# Nanobody substitutions against UPF0235 protein C8N29_101217

The target is UPF0235 protein C8N29_101217 from Pseudomonadota, or possibly one domain of it. The site spans a largely nonpolar loop, the helix that follows it and a strand near the N-terminus.

Target sequence: MATEAIQQHGSDLVLNLHVQPNAARSEFVGLHGQALKVRLHAPPVDGKANDELCRFLAHIFAVNKKSVQLLSGETTRTKRVRVQNVVCLPPSIIKILQGVVS

Starting nanobody (VHH): EVQLVESGGRLVRTGGSLRLSCAASGSISGITQMGWFRQAPGKEREVVALILVDSGLTWHADFVKGRFTISRDNAKNTVYLQMNSLKPEDTAVYYCAANDEEDNKKYWGQGTQVTVSS

The predicted pose of the binder on its target:
Amino acid sequence: MATEAIQQHGSDLVLNLHVQPNAARSEFVGLHGQALKVRLHAPPVDGKANDELCRFLAHIFAVNKKSVQLLSGETTRTKRVRVQNVVCLPPSIIKILQGVVS
Amino acid sequence: EVQLVESGGRLVRTGGSLRLSCAASGSISGITQMGWFRQAPGKEREVVALILVDSGLTWHADFVKGRFTISRDNAKNTVYLQMNSLKPEDTAVYYCAANDEEDNKKYWGQGTQVTVSS
Repeated sequence: MATEAIQQHGSDLVLNLHVQPNAARSEFVGLHGQALKVRLHAPPVDGKANDELCRFLAHIFAVNKKSVQLLSGETTRTKRVRVQNVVCLPPSIIKILQGVVS
Repeated sequence: EVQLVESGGRLVRTGGSLRLSCAASGSISGITQMGWFRQAPGKEREVVALILVDSGLTWHADFVKGRFTISRDNAKNTVYLQMNSLKPEDTAVYYCAANDEEDNKKYWGQGTQVTVSS
């Protein structure tokens, strides 16, 4: 069984992410294996990077911060994050999944 | 304000096909994404398929992959959901939705009932 970048659970999505801190801005940039690669504008300190990840995901999915939960990978670059009550996918994610990355 | 009007929901037999339509009107210039969601009795509303307005790129939920296809007619500002190989578990109210990036606002249609009998 392959791990998918996005798994759907009712109204929620679980994202499989590979995180790169110390970026000039937070953004999705491609794939890393089966994971979505995301750069974060935060130092590589787990608490700060994790906080920025949840803030960024809440922003681009247009959900409250409470709707974003880190499920695993608190101290690693490979993370699984739940986004609750999803009503859209960010265009950057759709483009990456469809192989349209500039 | 954006108005979304769905149509096409009806009773069909297992294995049948159905096409849903959603016409968008009003202040639609800011709409960047449209899609279909569904909600069956006693279940949460779930995303079925999404389409990006500018590029036409699509995303389909795994549970409908190969059976449902989202498409858009830009000239009519209309989004479609072609539903093939229908199963009883596809029975739900299907909602059209649109996202306006400028207002950071989500718009919903009234819903159209799809019922798949065995």

All structures and binding outcomes here come from computation, and none has been measured. Numbering runs sequentially along each chain, without an antibody numbering scheme. Each variant is made from, and compared with, the best design so far.

## W59M

What happens when methionine replaces the binder's Trp59 in CDR2?

Prediction: The modelled interaction gets much weaker. Tryptophan rests against target Leu89, and a thinner, flexible chain may cover it poorly, though the variant cannot be placed reliably. Trp59 stays.

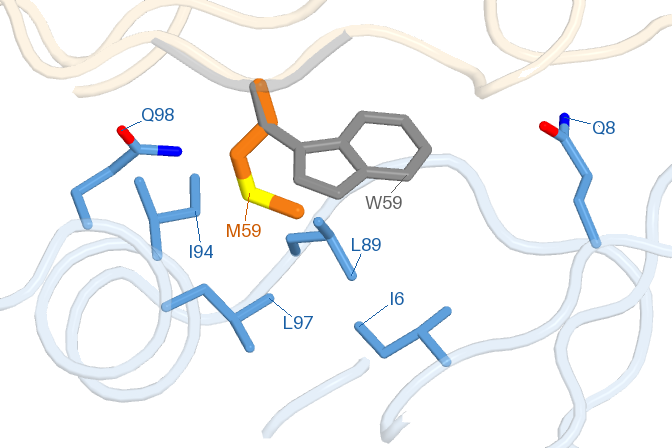
W59M is overlaid on the earlier pose near target Leu89 and Ile94, with the old side chain gray, the new one orange and target residues blue. Dashes in these pictures mark polar contacts in a single prediction; some don't hold up in repeat predictions, and the text doesn't count them.

## L52F + K106R

How does the binder fare with phenylalanine at 52 in CDR2 and arginine at 106 in CDR3?

Prediction: It is a far poorer predicted binder, and both substitutions are dropped. Leu52 meets target Pro91 and Ile94, while Lys106 lies against target Val87. Larger residues may crowd these spots, but the variant's pose is uncertain and neither can be singled out.

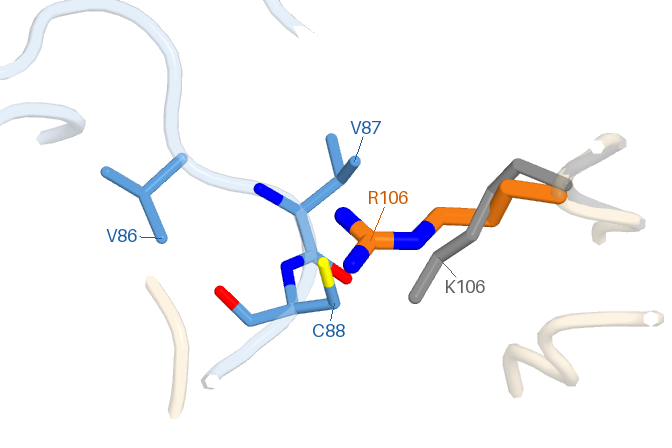
K106R is overlaid on the earlier pose beside target Val86, Val87 and Cys88.

## N99H

What does histidine do in place of the binder's Asn99 in CDR3?

Prediction: It is expected to enhance affinity. Both residues sit against target Cys88, so the partner is unchanged; the flat ring may simply offer it a broader surface. N99H is carried forward.

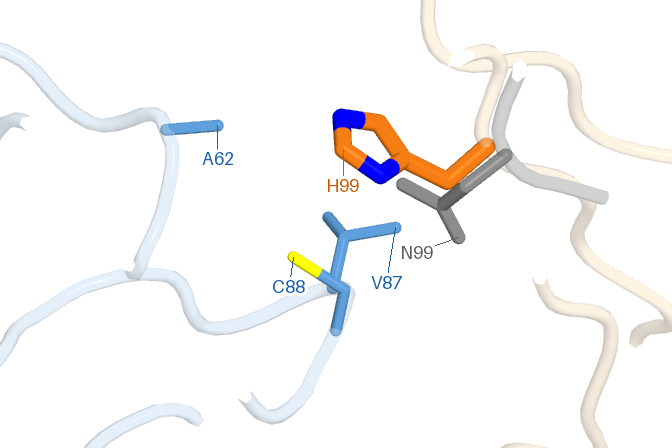
N99H is shown with target Ala62, Val87 and Cys88.

## L57N + N104R

What if the binder takes asparagine at 57 in CDR2 and arginine at 104 in CDR3?

Prediction: This is a better predicted binder. Leu57 touched target Lys95 and Val100; Asn57 lies against Lys95 and Gln98 and hydrogen-bonds to the latter. Arg104 keeps Asn104's contact with target Ala62 and adds hydrogen bonding to target His59, including its backbone. Matching polar groups with polar partners may explain the gain, at either position or both. Both are kept.

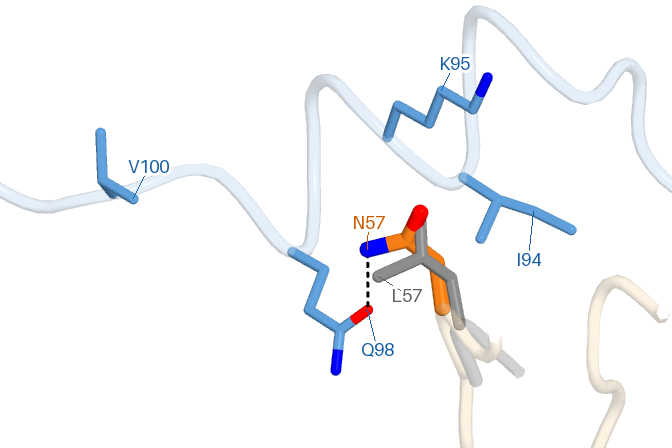
L57N is shown with target Lys95, Gln98 and Val100.

## Q33F + L52F

What comes of phenylalanine at both binder position 33, in CDR1, and position 52?

Prediction: The pair is expected to reduce affinity sharply and is set aside. Gln33 touches target Cys88 and hydrogen-bonds to the Leu89 backbone, a bond phenylalanine's ring cannot make. Leu52 nestles against target Pro91, Ile94 and Lys95. No dependable pose emerges, and either substitution could be responsible.

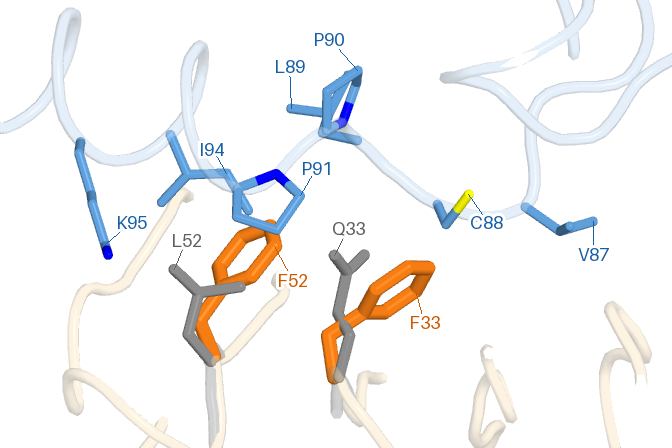
Q33F + L52F is overlaid on the earlier pose near target Cys88, Leu89, Pro91 and Ile94.

## T58A

What follows from trimming the binder's Thr58 in CDR2 to alanine?

Prediction: The modelled interaction gets weaker. Threonine hydrogen-bonds to target Gln98 through both backbone and side chain, whereas alanine, lacking a hydroxyl, only grazes Ile94 and Gln98. The looser hold on this helix probably accounts for the loss. Thr58 stays.

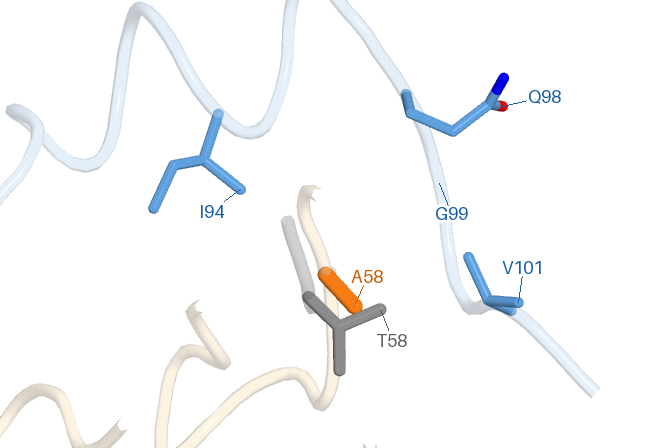
T58A is shown with target Ile94 and Gln98.

## T58Y

And if the binder's Thr58 becomes tyrosine?

Prediction: Expected affinity is essentially unchanged. Tyrosine keeps the backbone hydrogen bond to target Gln98 and trades the side-chain bond for packing, apparently an even exchange. The best design so far retains threonine.

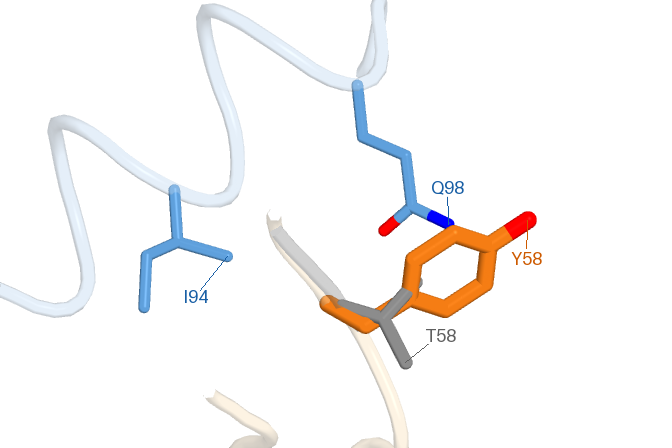
T58Y appears beside target Ile94 and Gln98.

## S55D + W59L

How do aspartate at 55 and leucine at 59 affect the binder's CDR2?

Prediction: Together they are expected to hurt binding, and neither is kept. Asp55 forms a salt bridge with target Lys95, which serine hardly reached. Leu59, however, meets target Leu97 instead of tryptophan's partners, Leu89 and Ile94, and binder Asn57 loses its Lys95 contact and Gln98 hydrogen bond. These losses seem to outweigh both the charge pair and new contacts with target Thr3 and Gln8.

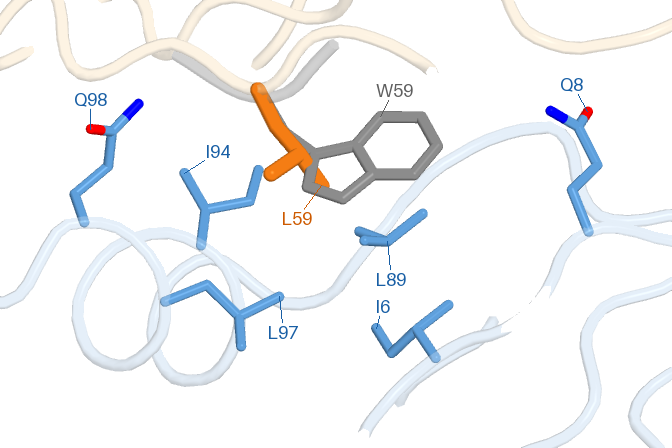
W59L is shown with target Leu89, Ile94 and Leu97.

## L52I

What is the effect of swapping the binder's Leu52 for its isomer, isoleucine?

Prediction: The variant is a much poorer predicted binder. Isoleucine still touches target Pro91 and Ile94 but misses Lys95, and binder Asn57 again loses its Lys95 contact and Gln98 hydrogen bond. Branching closer to the backbone may unsettle how CDR2 sits on the helix. Leu52 stays.

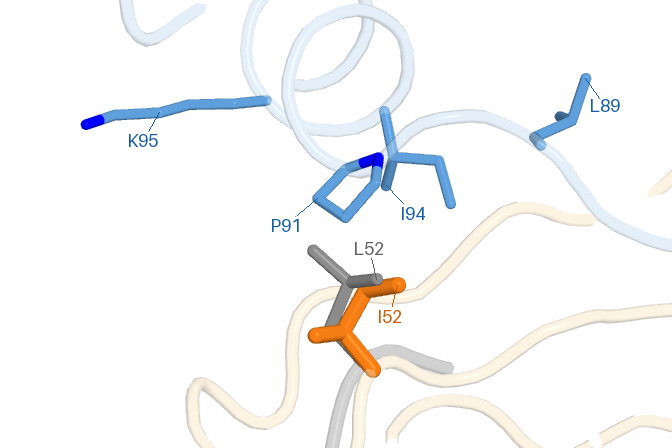
L52I is shown with target Pro91, Ile94 and Lys95.

## H99F + K106W

What if the binder's CDR3 carries phenylalanine at 99 and tryptophan at 106?

Prediction: The modelled interaction becomes far weaker, so the pair is dropped. His99 contacts target Cys88, while Lys106 lies against target Ala62 and Val87 and hydrogen-bonds to the Ala62 backbone. The new rings may be too bulky, but there is no trustworthy pose to confirm it.

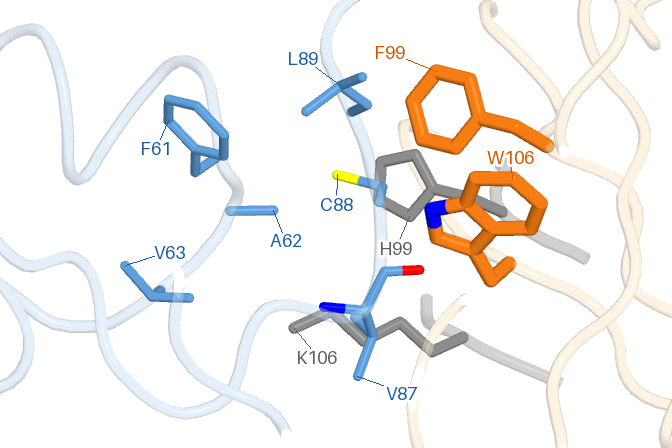
H99F + K106W is shown with target Ala62, Val87 and Cys88.

## Q33Y + T58Q

How does the binder respond to tyrosine at 33 and glutamine at 58?

Prediction: This pair is expected to reduce affinity greatly and is not adopted. Gln33 hydrogen-bonds to the target's Leu89 backbone, and Thr58 to target Gln98. Either link could be disrupted, but the variant's placement is too uncertain to tell.

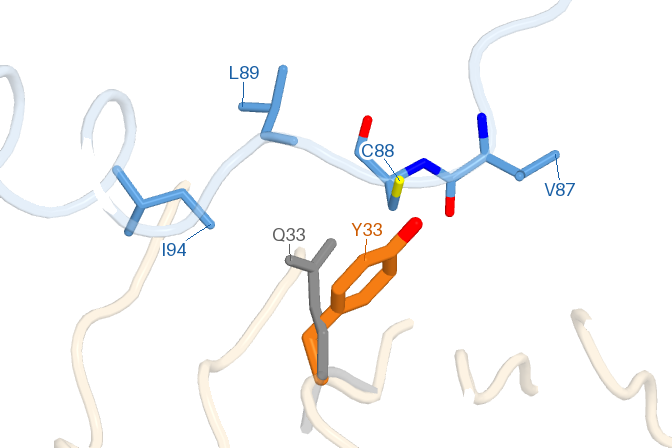
Q33Y is overlaid on the earlier pose near target Cys88 and Leu89.

## W59M with His99, Asn57 and Arg104

What does methionine at binder position 59 do in the best design so far?

Prediction: It is expected to hurt binding badly here too. Methionine keeps target Leu89 and picks up target Met1, but loses Ile94. Tryptophan's broad ring appears better suited to spanning Leu89 and Ile94, and it remains.

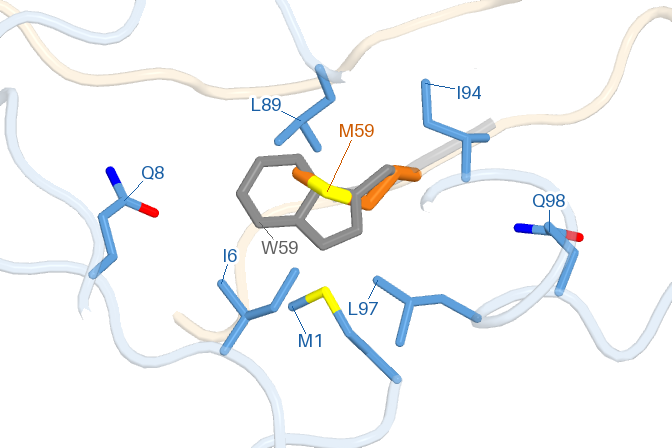
W59M is shown with target Met1, Leu89 and Ile94.

## Q33I

What happens with isoleucine in place of the binder's Gln33?

Prediction: The result is a far poorer predicted binder, with no reliable pose. Isoleucine's side chain cannot reproduce glutamine's hydrogen bond to the target's Leu89 backbone, a plausible cause. Gln33 stays.

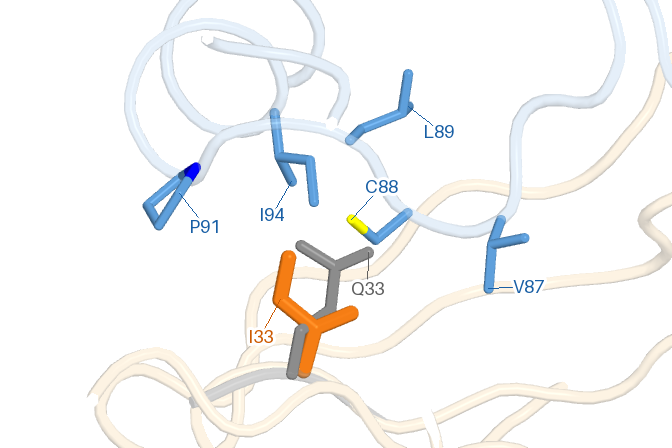
Q33I is shown with target Val87, Cys88 and Leu89.

## L52R + R104Q

What about arginine at binder position 52 with glutamine at 104?

Prediction: The modelled interaction weakens greatly, and neither is kept. Arginine brings charge to where leucine meets the target's nonpolar Pro91 and Ile94 and positive Lys95. Glutamine may fall short of target His59, which Arg104 reaches. Both explanations are tentative because the pose is unresolved.

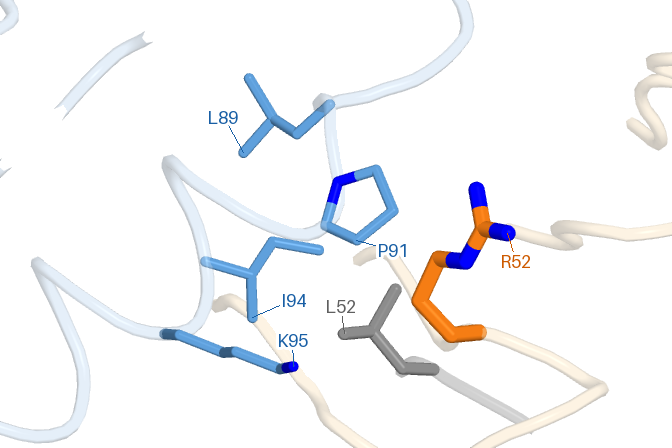
L52R is shown with target Pro91, Ile94 and Lys95.

## T58Y + W59M

How do tyrosine at 58 and methionine at 59 behave together in the binder?

Prediction: They are expected to reduce affinity and are not carried forward. Tyr58 again trades a side-chain hydrogen bond for packing against target Gln98, while Met59 holds target Leu89 but not Ile94. The drop is smaller than with W59M alone, so tyrosine may partly compensate. A new backbone hydrogen bond from binder Arg45 to target Ser11 could contribute.

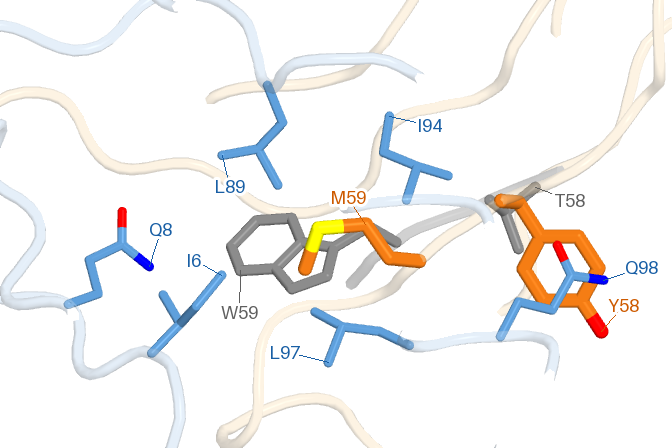
T58Y + W59M is shown with target Leu89, Ile94 and Gln98.

## Q33V

What does valine do in place of the binder's Gln33?

Prediction: It is expected to hurt binding severely, so glutamine remains. No convincing pose is found. Like the other replacements tried here, valine lacks the flexible amide that reaches the target's Leu89 backbone, which may be the common cause.

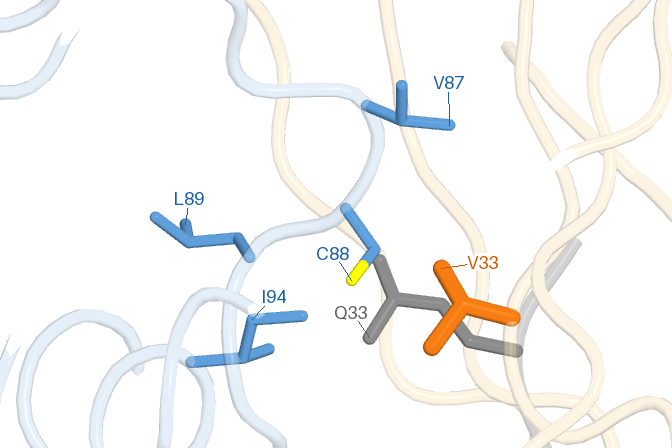
Q33V appears beside target Val87, Cys88 and Leu89.

## K106T

What if the binder's Lys106 becomes threonine?

Prediction: The modelled interaction gets stronger, and K106T is kept. Threonine stays against target Val87 but gives up lysine's packing and hydrogen bond with target Ala62. Elsewhere, binder Asp62 no longer sits near the like-charged target Glu4, though that also happens in poorer predicted binders. The contacts do not readily explain the gain.

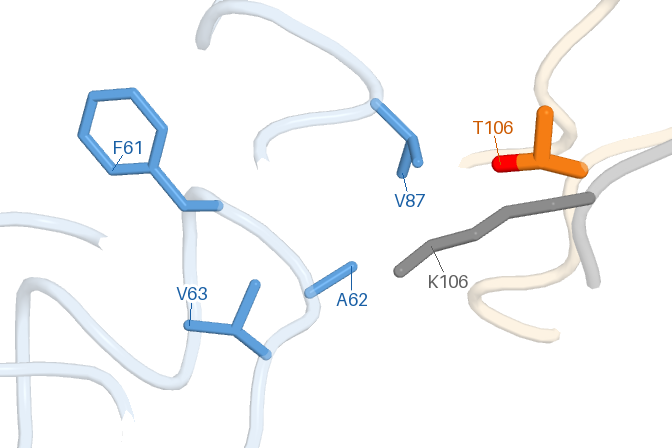
K106T is shown with target Ala62 and Val87.

## L57N + N99H + N104R + K106T

The best design overall carries these four substitutions and is a far better predicted binder than the start, with a confidently modelled interface.

Final sequence: EVQLVESGGRLVRTGGSLRLSCAASGSISGITQMGWFRQAPGKEREVVALILVDSGNTWHADFVKGRFTISRDNAKNTVYLQMNSLKPEDTAVYYCAAHDEEDRKTYWGQGTQVTVSS

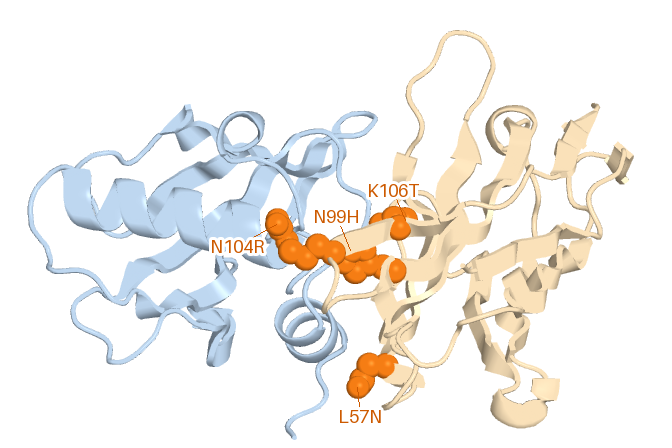
The final complex shows the target in pale blue and the binder in pale orange, with side chains that differ from the start as orange spheres.

## What does this target want from a binder?

Along the target's Val87 to Leu89 loop, the predictions favor nonpolar packing together with a hydrogen bond to the backbone. Binder Gln33 supplies that bond, His99 covers target Cys88, and Thr106 joins framework Phe37 and Trp108 around target Val87.

Toward the following helix, they favor precise hydrophobic shapes: the binder's broad Trp59 across target Leu89 and Ile94, and its Leu52 against target Pro91, Ile94 and Lys95. Binder position 58 does best when it engages target Gln98, as threonine or tyrosine does. The binder's polar Asn57 and Arg104, favored as a pair, hydrogen-bond to target Gln98 and His59.

The predictions argue against valine or isoleucine at binder position 33, smaller residues at 59, alanine at 58 and even isoleucine at 52. Aromatics at 33, phenylalanine or arginine at 52, and larger residues at 99 and 106 also look unfavorable, although they appear only in paired substitutions.